The surface that this minibinder covered on RecO, a DNA repair protein from Bacillota, ran from a hydrophobic patch on neighboring helices to a more polar stretch of strands and loops, with lysines scattered along it. A model that predicts structures produced every complex and binding outcome described here, and none was measured.

Target sequence: MSQEIKVTGMVLQAGNIGEYDKRIVLLTKERGRISAFARGAKKATSQYAAACQPFTFGEFSLYEGKNSFNLMWAGVENYFDTLKKDLDLIYYASYFCELASYLTRENNDELEILKLLYQTLRALEKKTIDIELVRCIYEIKILALYGIGIEASRCVKCGSREDLIWFDARESGVVCNKCEHGKVKVSPATLYTLQYILYSSIEKLYTFKVSADVLWELKKIIREYMRYHVNHEFKSLLFL

Starting binder sequence: MISEEDEKLYNKLIRALGKLAKKIAKQKKKVKKDGSKKAIKKFKKLIEMFSLLMQIFEFFLELVKYKLYQKKR

Predicted structure:
């Protein structure tokens, strides 16, 4: 029996195979992160020529073979062409896709991470929000969706909801003034922003701006957090 | 070629690749003179950056070729 399936998703990565072919990595609604072989995708005459590039979002028909998927057809909804006109945006989008690829799994429900990634690339194209804030929001939220989110509503040491003024990256959350010994101070505005990111729906994430001081605190928080809990050298970060 | 925007991106990519190639050449000389773990690590990072930027350039060229093919139709 043939195993033709239809998935909705985004190309996270594309690699060359021989002279004419590509292997793509898709983050999909239906099957999580999967790989597919795209015969002839490098040929200019191929309908796949533009579809098998990073960031492409749409519908993909795949044949499930013994050991891999084979791309049969692609119906592109969004190429993210505006994003692709700006090299700095390409660098950030590449990093966001690399992080998503690292955190997602095959045959897992990754719909929320796919939604987040799509909205994040849309936010990059709009250019209404500081690109470093977009990065912080994405990093904080994707880790929460993955299951290792920052605890921002109560002290990780004692459970208090009062006077949360420290962040402890190793303990994965905020700390009250009575428990102390967090290494990173958290202002009230930063705490509110952190809570907003963690607890708001994906559709509302890219709707606000922050002061330079809040952005600096957010960057410090998420940088320290990822150092302890992700501990991976992302290649795309070399450009950032 | 196709558009003014595509030409601008092409030029930015060529300049970025050129700058990186110069940094790689400079760092290669340092590795030959110094040979330290730090110098070698920096050299490897520059090579990786060049590889990634070349992939971005290849995707750009593929898209340009596709656009030109579509115009012929």
């Amino acid at each position: 029996m043939s195993q033709e399936i239809k998935v909705t998703g985004m190309v996270l990565q594309a690699g060359n195979i021989g002279e004419y072919d590509k292997r793509i990595v898709l983050l999909t609604k239906e099957r999580g992160r999967i790989s597919a072989f795209a015969r002839g995708a490098k040929k200019a005459t191929s309908q796949y020529a533009a579809a098998c590039q990073p960031f492409t979002f749409g519908e993909f028909s795949l044949y499930e073979g013994k050991n891999s998927f084979n791309l049969m057809w692609a119906g592109v909804e969004n190429y993210f062409d505006t994003l692709k006109k700006d090299l700095d945006l390409i660098y950030y989008a590449s990093y966001f896709c690399e992080l998503a690829s690292y955190l997602t799994r095959e045959n897992n429900d990754e719909l929320e991470i796919l939604k987040l990634l799509y909205q994040t690339l849309r936010a990059l194209e709009k250019k209404t929000i500081d690109i470093e804030l977009v990065r912080c929001i994405y990093e904080i939220k994707i880790l929460a969706l993955y299951g290792i989110g920052i605890e921002a509503s109560r002290c990780v040491k004692c459970g208090s909801r009062e006077d949360l003024i420290w962040f402890d990256a190793r303990e994965s959350g905020v700390v009250c003034n009575k428990c102390e010994h967090g290494k990173v101070k958290v202002s009230p505005a930063t705490l509110y922003t952190l809570q907003y990111i963690l607890y708001s729906s994906i559709e509302k994430l890219y709707t606000f701006k922050v002061s330079a001081d809040v952005l600096w605190e957010l960057k410090k928080i998420i940088r320290e957090y990822m150092r302890y809990h992700v501990n991976h050298e992302f290649k795309s970060l070399l450009f950032l | 070629m196709i558009s003014e925007e595509d030409e601008k991106l092409y030029n930015k990519l060529i300049r970025a690749l050129g700058k990186l190639a110069k940094k790689i050449a400079k760092q290669k000389k340092k590795v030959k003179k110094d040979g330290s773990k730090k110098a070698i690590k920096k050299f490897k990072k520059l090579i990786e950056m060049f590889s990634l930027l070349m992939q971005i350039f290849e995707f750009f060229l593929e898209l340009v070729k596709y656009k030109l093919y579509q115009k012929k139709r």

The binder's second helix made most of the contacts. Its Met49, Leu52, Leu53 and Ile56 covered the patch formed by the target's Ile90, Tyr91, Leu238 and Phe239, while its Phe59, Glu62, Tyr66 and Tyr69 continued along the polar stretch. The first helix lay against the target's Lys85 and Leu87. Each variant was made from the best design so far and compared with it.

The first variant combined E58P, E62K, L63F and Y69F, and was predicted to bind far more weakly. The model could not place it reliably. Proline tends to break helices, and E62K put a positive charge where the binder had formed a salt bridge with the target's Lys22. Either could have been responsible.

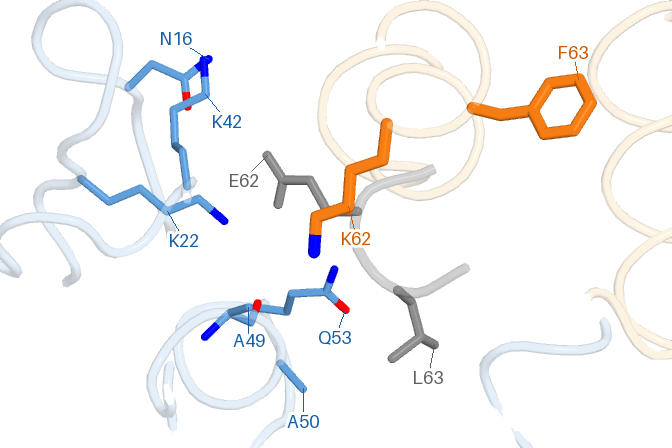
E62K and L63F overlaid on the earlier pose near the target's Lys22, Ala50 and Gln53, with old side chains gray, new ones orange and target residues blue. Throughout, dashed lines are the polar contacts of just the one model drawn; the text goes by what most predictions agree on, which may be fewer bonds.

E48W underperformed badly in silico. Like the glutamate, the tryptophan rested against the target's Lys235 and Leu238, but the salt bridge to Lys235 was gone, and the binder's Leu52 shifted from Lys235 to Ser236. The bulky ring may have disturbed the neighboring packing.

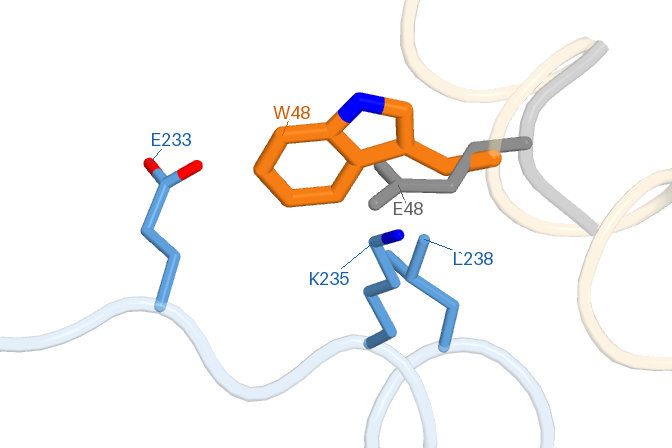
E48W beside the target's Glu233, Lys235 and Leu238.

Together, E5R, L9F, L13E and Y69F made binding much less likely, by the model. No dependable complex emerged. The binder's Glu5 had paired with the target's Lys85, which arginine would repel, and L13E put a charge against the target's hydrophobic Leu87. Both were plausible causes.

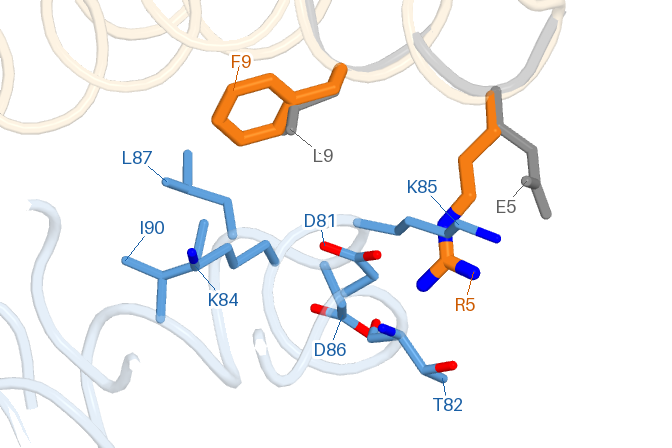
E5R and L9F overlaid on the earlier pose near the target's Lys85 and Leu87.

The combination of L9H, L52E, E58P and F59A was predicted to be severely damaging, and its position on the target was uncertain. It brought a charge to the target's Phe239, put proline in the main binding helix and removed the ring covering the target's Ala14 and Pro54. These effects could not be separated.

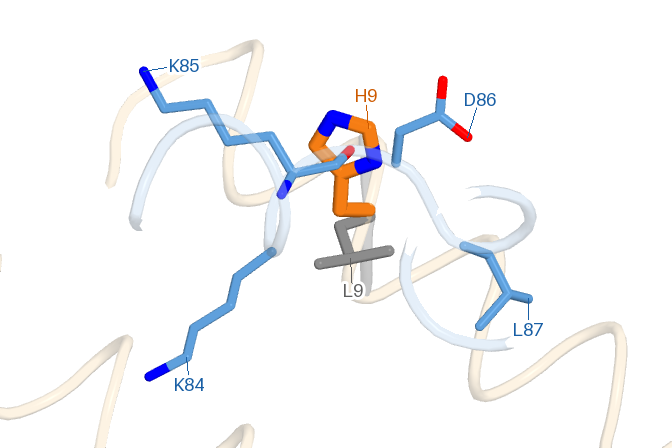
L9H overlaid on the earlier pose near the target's Lys85 and Leu87.

With Y69K alone, the binder was predicted to bind much more weakly. The tyrosine had leaned on the target's Thr45, and the lysine variant had no reliable pose. That modest contact hardly explained the loss, though a positive charge may have been unwelcome near the target's lysine-rich loop.

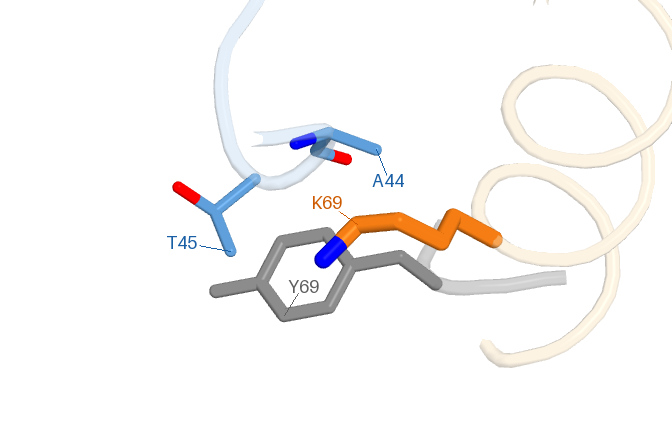
Y69K beside the target's Ala44 and Thr45.

A variant carrying L9I, K45N, I56L and F59T also fell far behind in silico, without a convincing placement. All of these positions had touched the target, with the binder's Ile56 against Ile90 and Tyr91 and its Phe59 against Ala14, Gln53 and Pro54. No single mutation could be blamed.

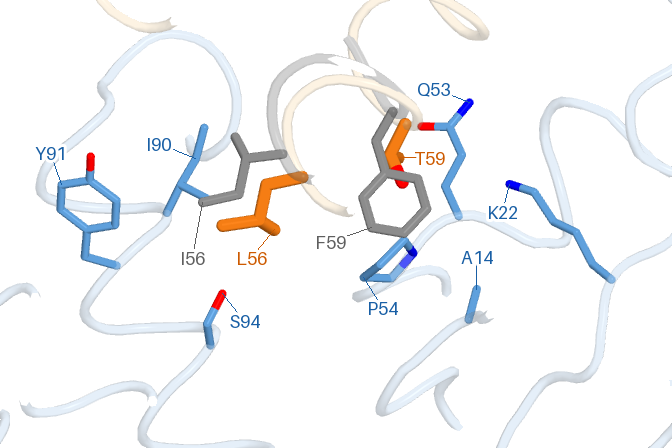
F59T and I56L near the target's Gln53, Pro54, Ile90 and Tyr91.

L52F was much less likely to bind, by the model. The leucine had sat against the target's Lys235 and Phe239, whereas the ring met Tyr91, Ser236 and Phe239. New contacts appeared elsewhere, but the binder's Glu48 lost its salt bridge to Lys235, and its Phe59 lost both Ala14 and a backbone hydrogen bond to Gln53. The larger side chain seemed to have displaced the helix.

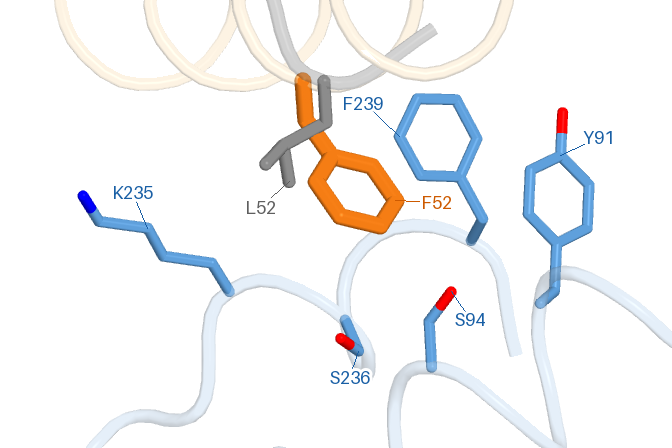
L52F among the target's Tyr91, Lys235, Ser236 and Phe239.

The prediction for L53K was far weaker binding. The leucine had nestled against the target's Tyr91 and Phe239, and with lysine the model found no trustworthy arrangement. Burying a charge in this hydrophobic patch was probably too costly.

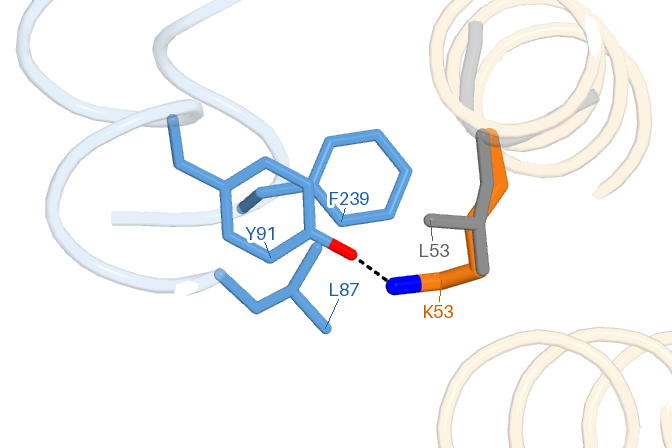
L53K facing the target's Leu87, Tyr91 and Phe239.

E62L was predicted to be highly damaging as well. Leucine could not replace the glutamate's salt bridge with the target's Lys22, and the pose became uncertain. This suggested that the pairing helped anchor the helix on the polar stretch.

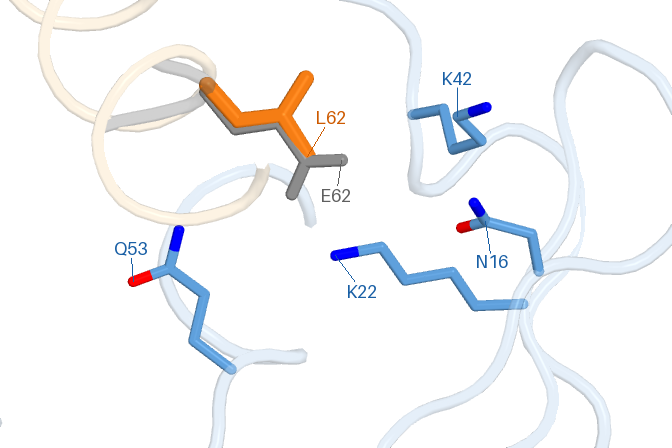
E62L overlaid on the earlier pose near the target's Lys22 and Lys42.

K45E was predicted to bind more tightly and became the best design so far. Both side chains lay against the target's Leu238, so the contacts did not explain the gain. A negative charge may simply have suited a surface bearing so many lysines.

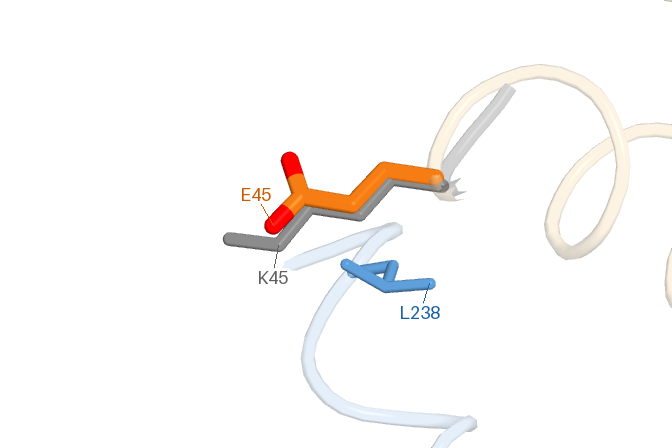
K45E beside the target's Leu238.

Added to that design, K12R, L53M, E62K and L63I greatly underperformed in silico, and the model settled on no clear binding mode. Reversing the charge opposite the target's Lys22 was a likely contributor, given the E62L result. The effect of methionine against the target's Leu87, Tyr91 and Phe239 remained unknown.

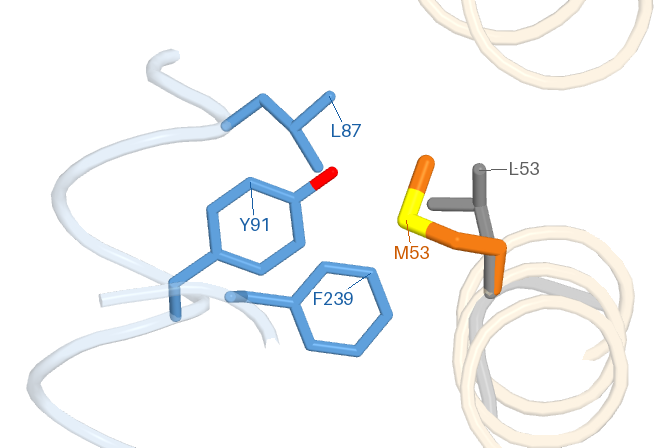
L53M overlaid on the earlier pose near the target's Leu87, Tyr91 and Phe239.

L63I by itself was predicted to bind far more weakly. The leucine had only grazed the target's Ala50 and Gln53. Isoleucine pressed on Gln53, and the backbone hydrogen bond between that residue and the binder's Phe59 disappeared. Branching close to the backbone may have fitted poorly here.

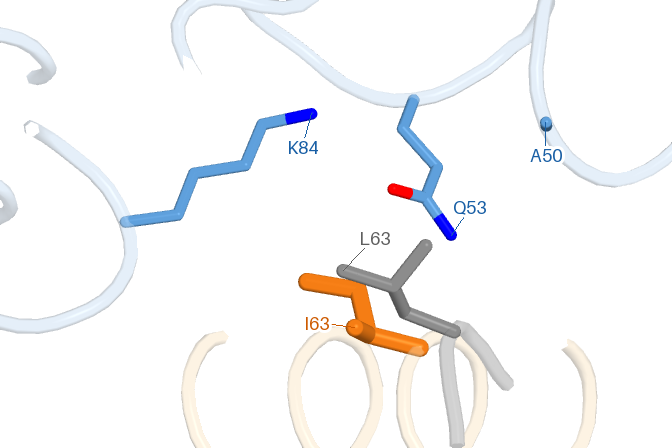
L63I near the target's Ala50, Gln53 and Lys84.

By the model, a variant with L9V, L53K, Y66P and Y69G was far less likely to bind. It could not be positioned with confidence. L53K had already been damaging alone in the predictions, while proline and glycine, both poor helix formers, replaced the rings lying on the target's Ala44, Thr45, Ala49 and Ala50.

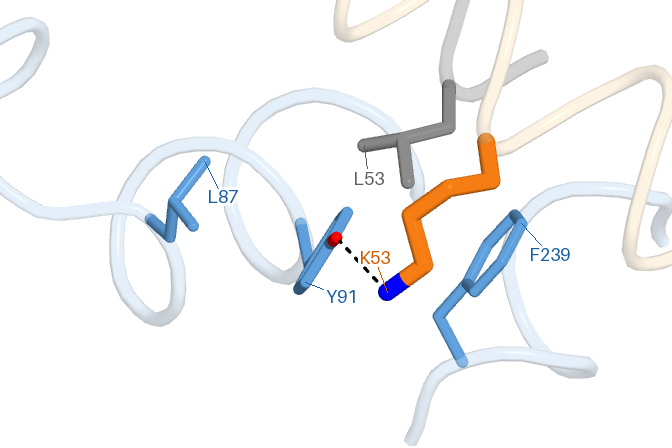
L53K facing the target's Leu87, Tyr91 and Phe239.

F59N was predicted to be advantageous and joined K45E in the best design so far. Asparagine gave up the ring's packing against the target's Ala14 and Gln53, but kept the Pro54 contact and the backbone hydrogen bond to Gln53, and added a hydrogen bond to Lys22. The binder's Glu62 also reached the target's Lys42, and its Leu63 settled onto Ala50. An amide apparently suited this polar spot better than a ring.

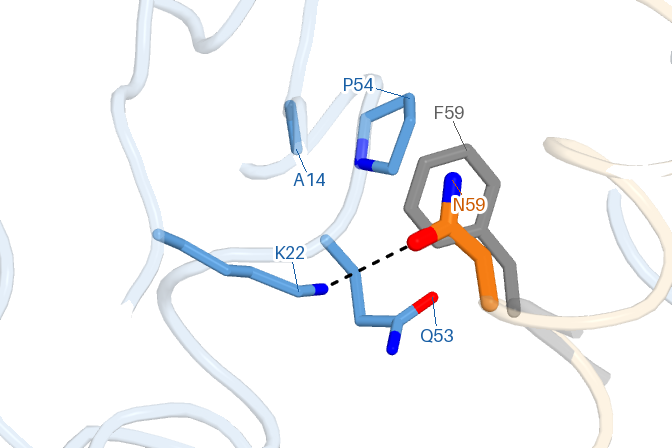
F59N among the target's Ala14, Lys22, Gln53 and Pro54.

L53F underperformed by a wide margin in silico. The ring touched the target's Tyr91 and Phe239 as leucine had. Farther along, the binder's Glu58 gained a salt bridge to Lys42, but its Asn59 lost the hydrogen bond to Lys22. Extra bulk in the patch may have shifted the helix.

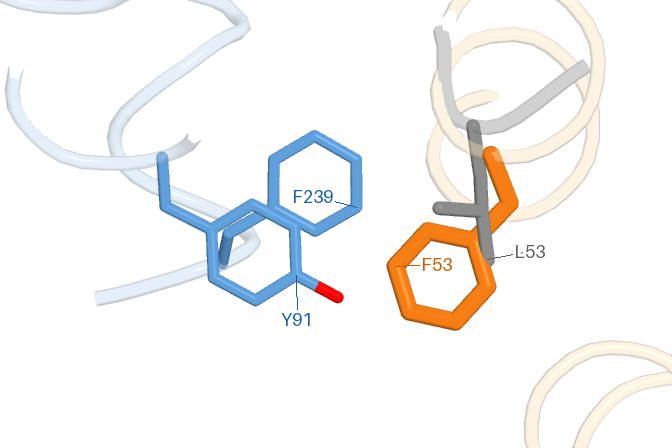
L53F against the target's Tyr91 and Phe239.

The variant with L9M, A39S, L63W and Y66W was predicted to bind more tightly, and all four mutations were carried forward. The binder's Trp63 kept the target's Ala50 and Gln53 and extended to Tyr79, Asp81 and Lys84. Its Trp66 added Tyr79 to the existing Ala49 and Ala50 contacts. In the first helix, Met9 added the target's Asp86 and Lys12 met Leu87, while Ser39 in the second had no lasting contact. Broader coverage by the tryptophans was a plausible explanation, but none of these mutations was tested alone.

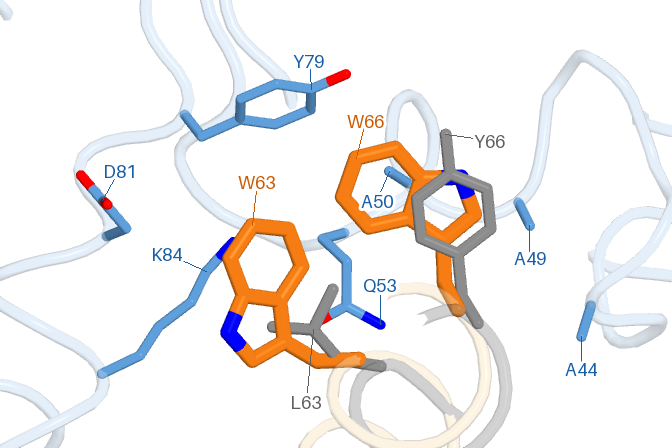
L63W and Y66W near the target's Ala49, Ala50, Gln53, Tyr79, Asp81 and Lys84.

E48T was predicted to be tolerated, with about the same outcome, and was not kept. Threonine still touched the target's Lys235 and Leu238, though the salt bridge was lost, as was the contact between the binder's Trp66 and Ala49. The bridge thus looked dispensable, pointing to bulk as the likelier problem with E48W.

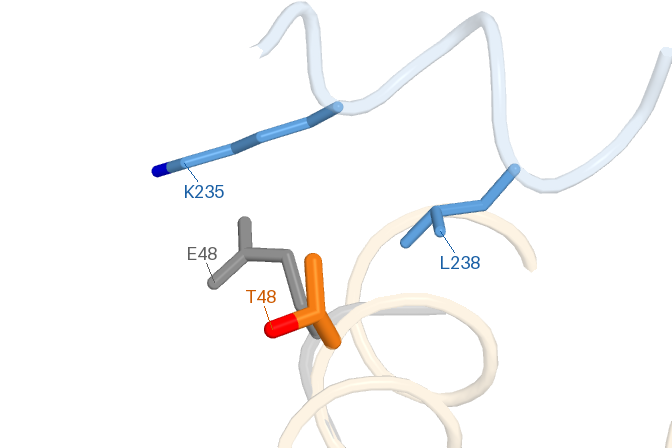
E48T beside the target's Lys235 and Leu238.

K12Q left predicted binding essentially unchanged and was not adopted. Glutamine lay against the target's Leu87 as lysine had, suggesting that this contact did not need the charge.

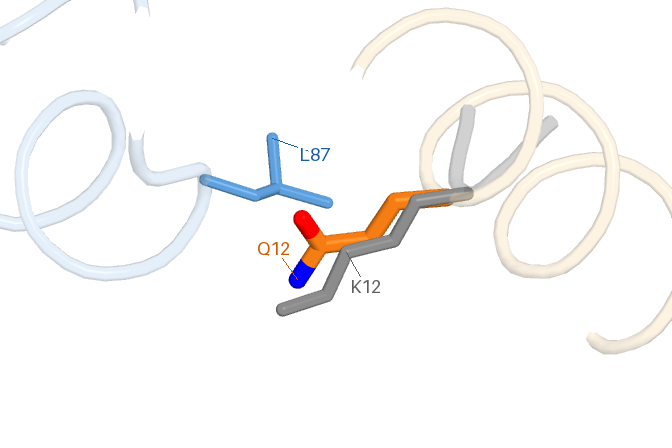
K12Q beside the target's Leu87.

The best design overall carried L9M, A39S, K45E, F59N, L63W and Y66W. It was predicted to bind far more tightly than the starting design, and its interface was modelled with confidence.

Final binder sequence: MISEEDEKMYNKLIRALGKLAKKIAKQKKKVKKDGSKKSIKKFKELIEMFSLLMQIFENFLEWVKWKLYQKKR

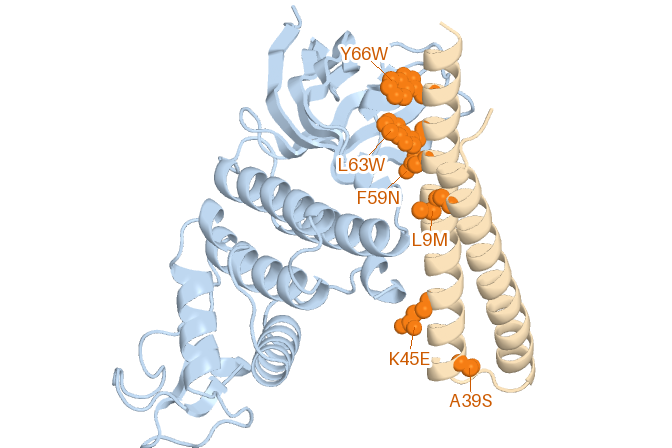
The final complex, with the target pale blue, the binder pale orange and the side chains changed from the start as orange spheres.

For this target, the predictions favor a helix that lays medium-sized hydrophobic side chains at binder positions 49, 52, 53 and 56 over the target's Ile90, Tyr91, Leu238 and Phe239. Leucine was preferred to phenylalanine at 52 and 53, and to lysine at 53. Opposite the target's Lys22, they favor glutamate at 62 and asparagine at 59, with the backbone hydrogen bond to Gln53 intact. Large aromatics appear to suit the surface around the target's Ala50 and Tyr79, although tryptophans at binder positions 63 and 66 were supported only as part of a group. Tyrosine was preferred to lysine at 69, and glutamate to lysine at 45. Positions 12 and 48 accepted neutral polar residues.

The predictions argue against extra bulk at binder positions 48, 52 and 53, a charge in the hydrophobic patch, isoleucine at 63 and loss of the acid at 62. Proline in the binding helix is probably also best avoided, though it appeared only alongside other mutations.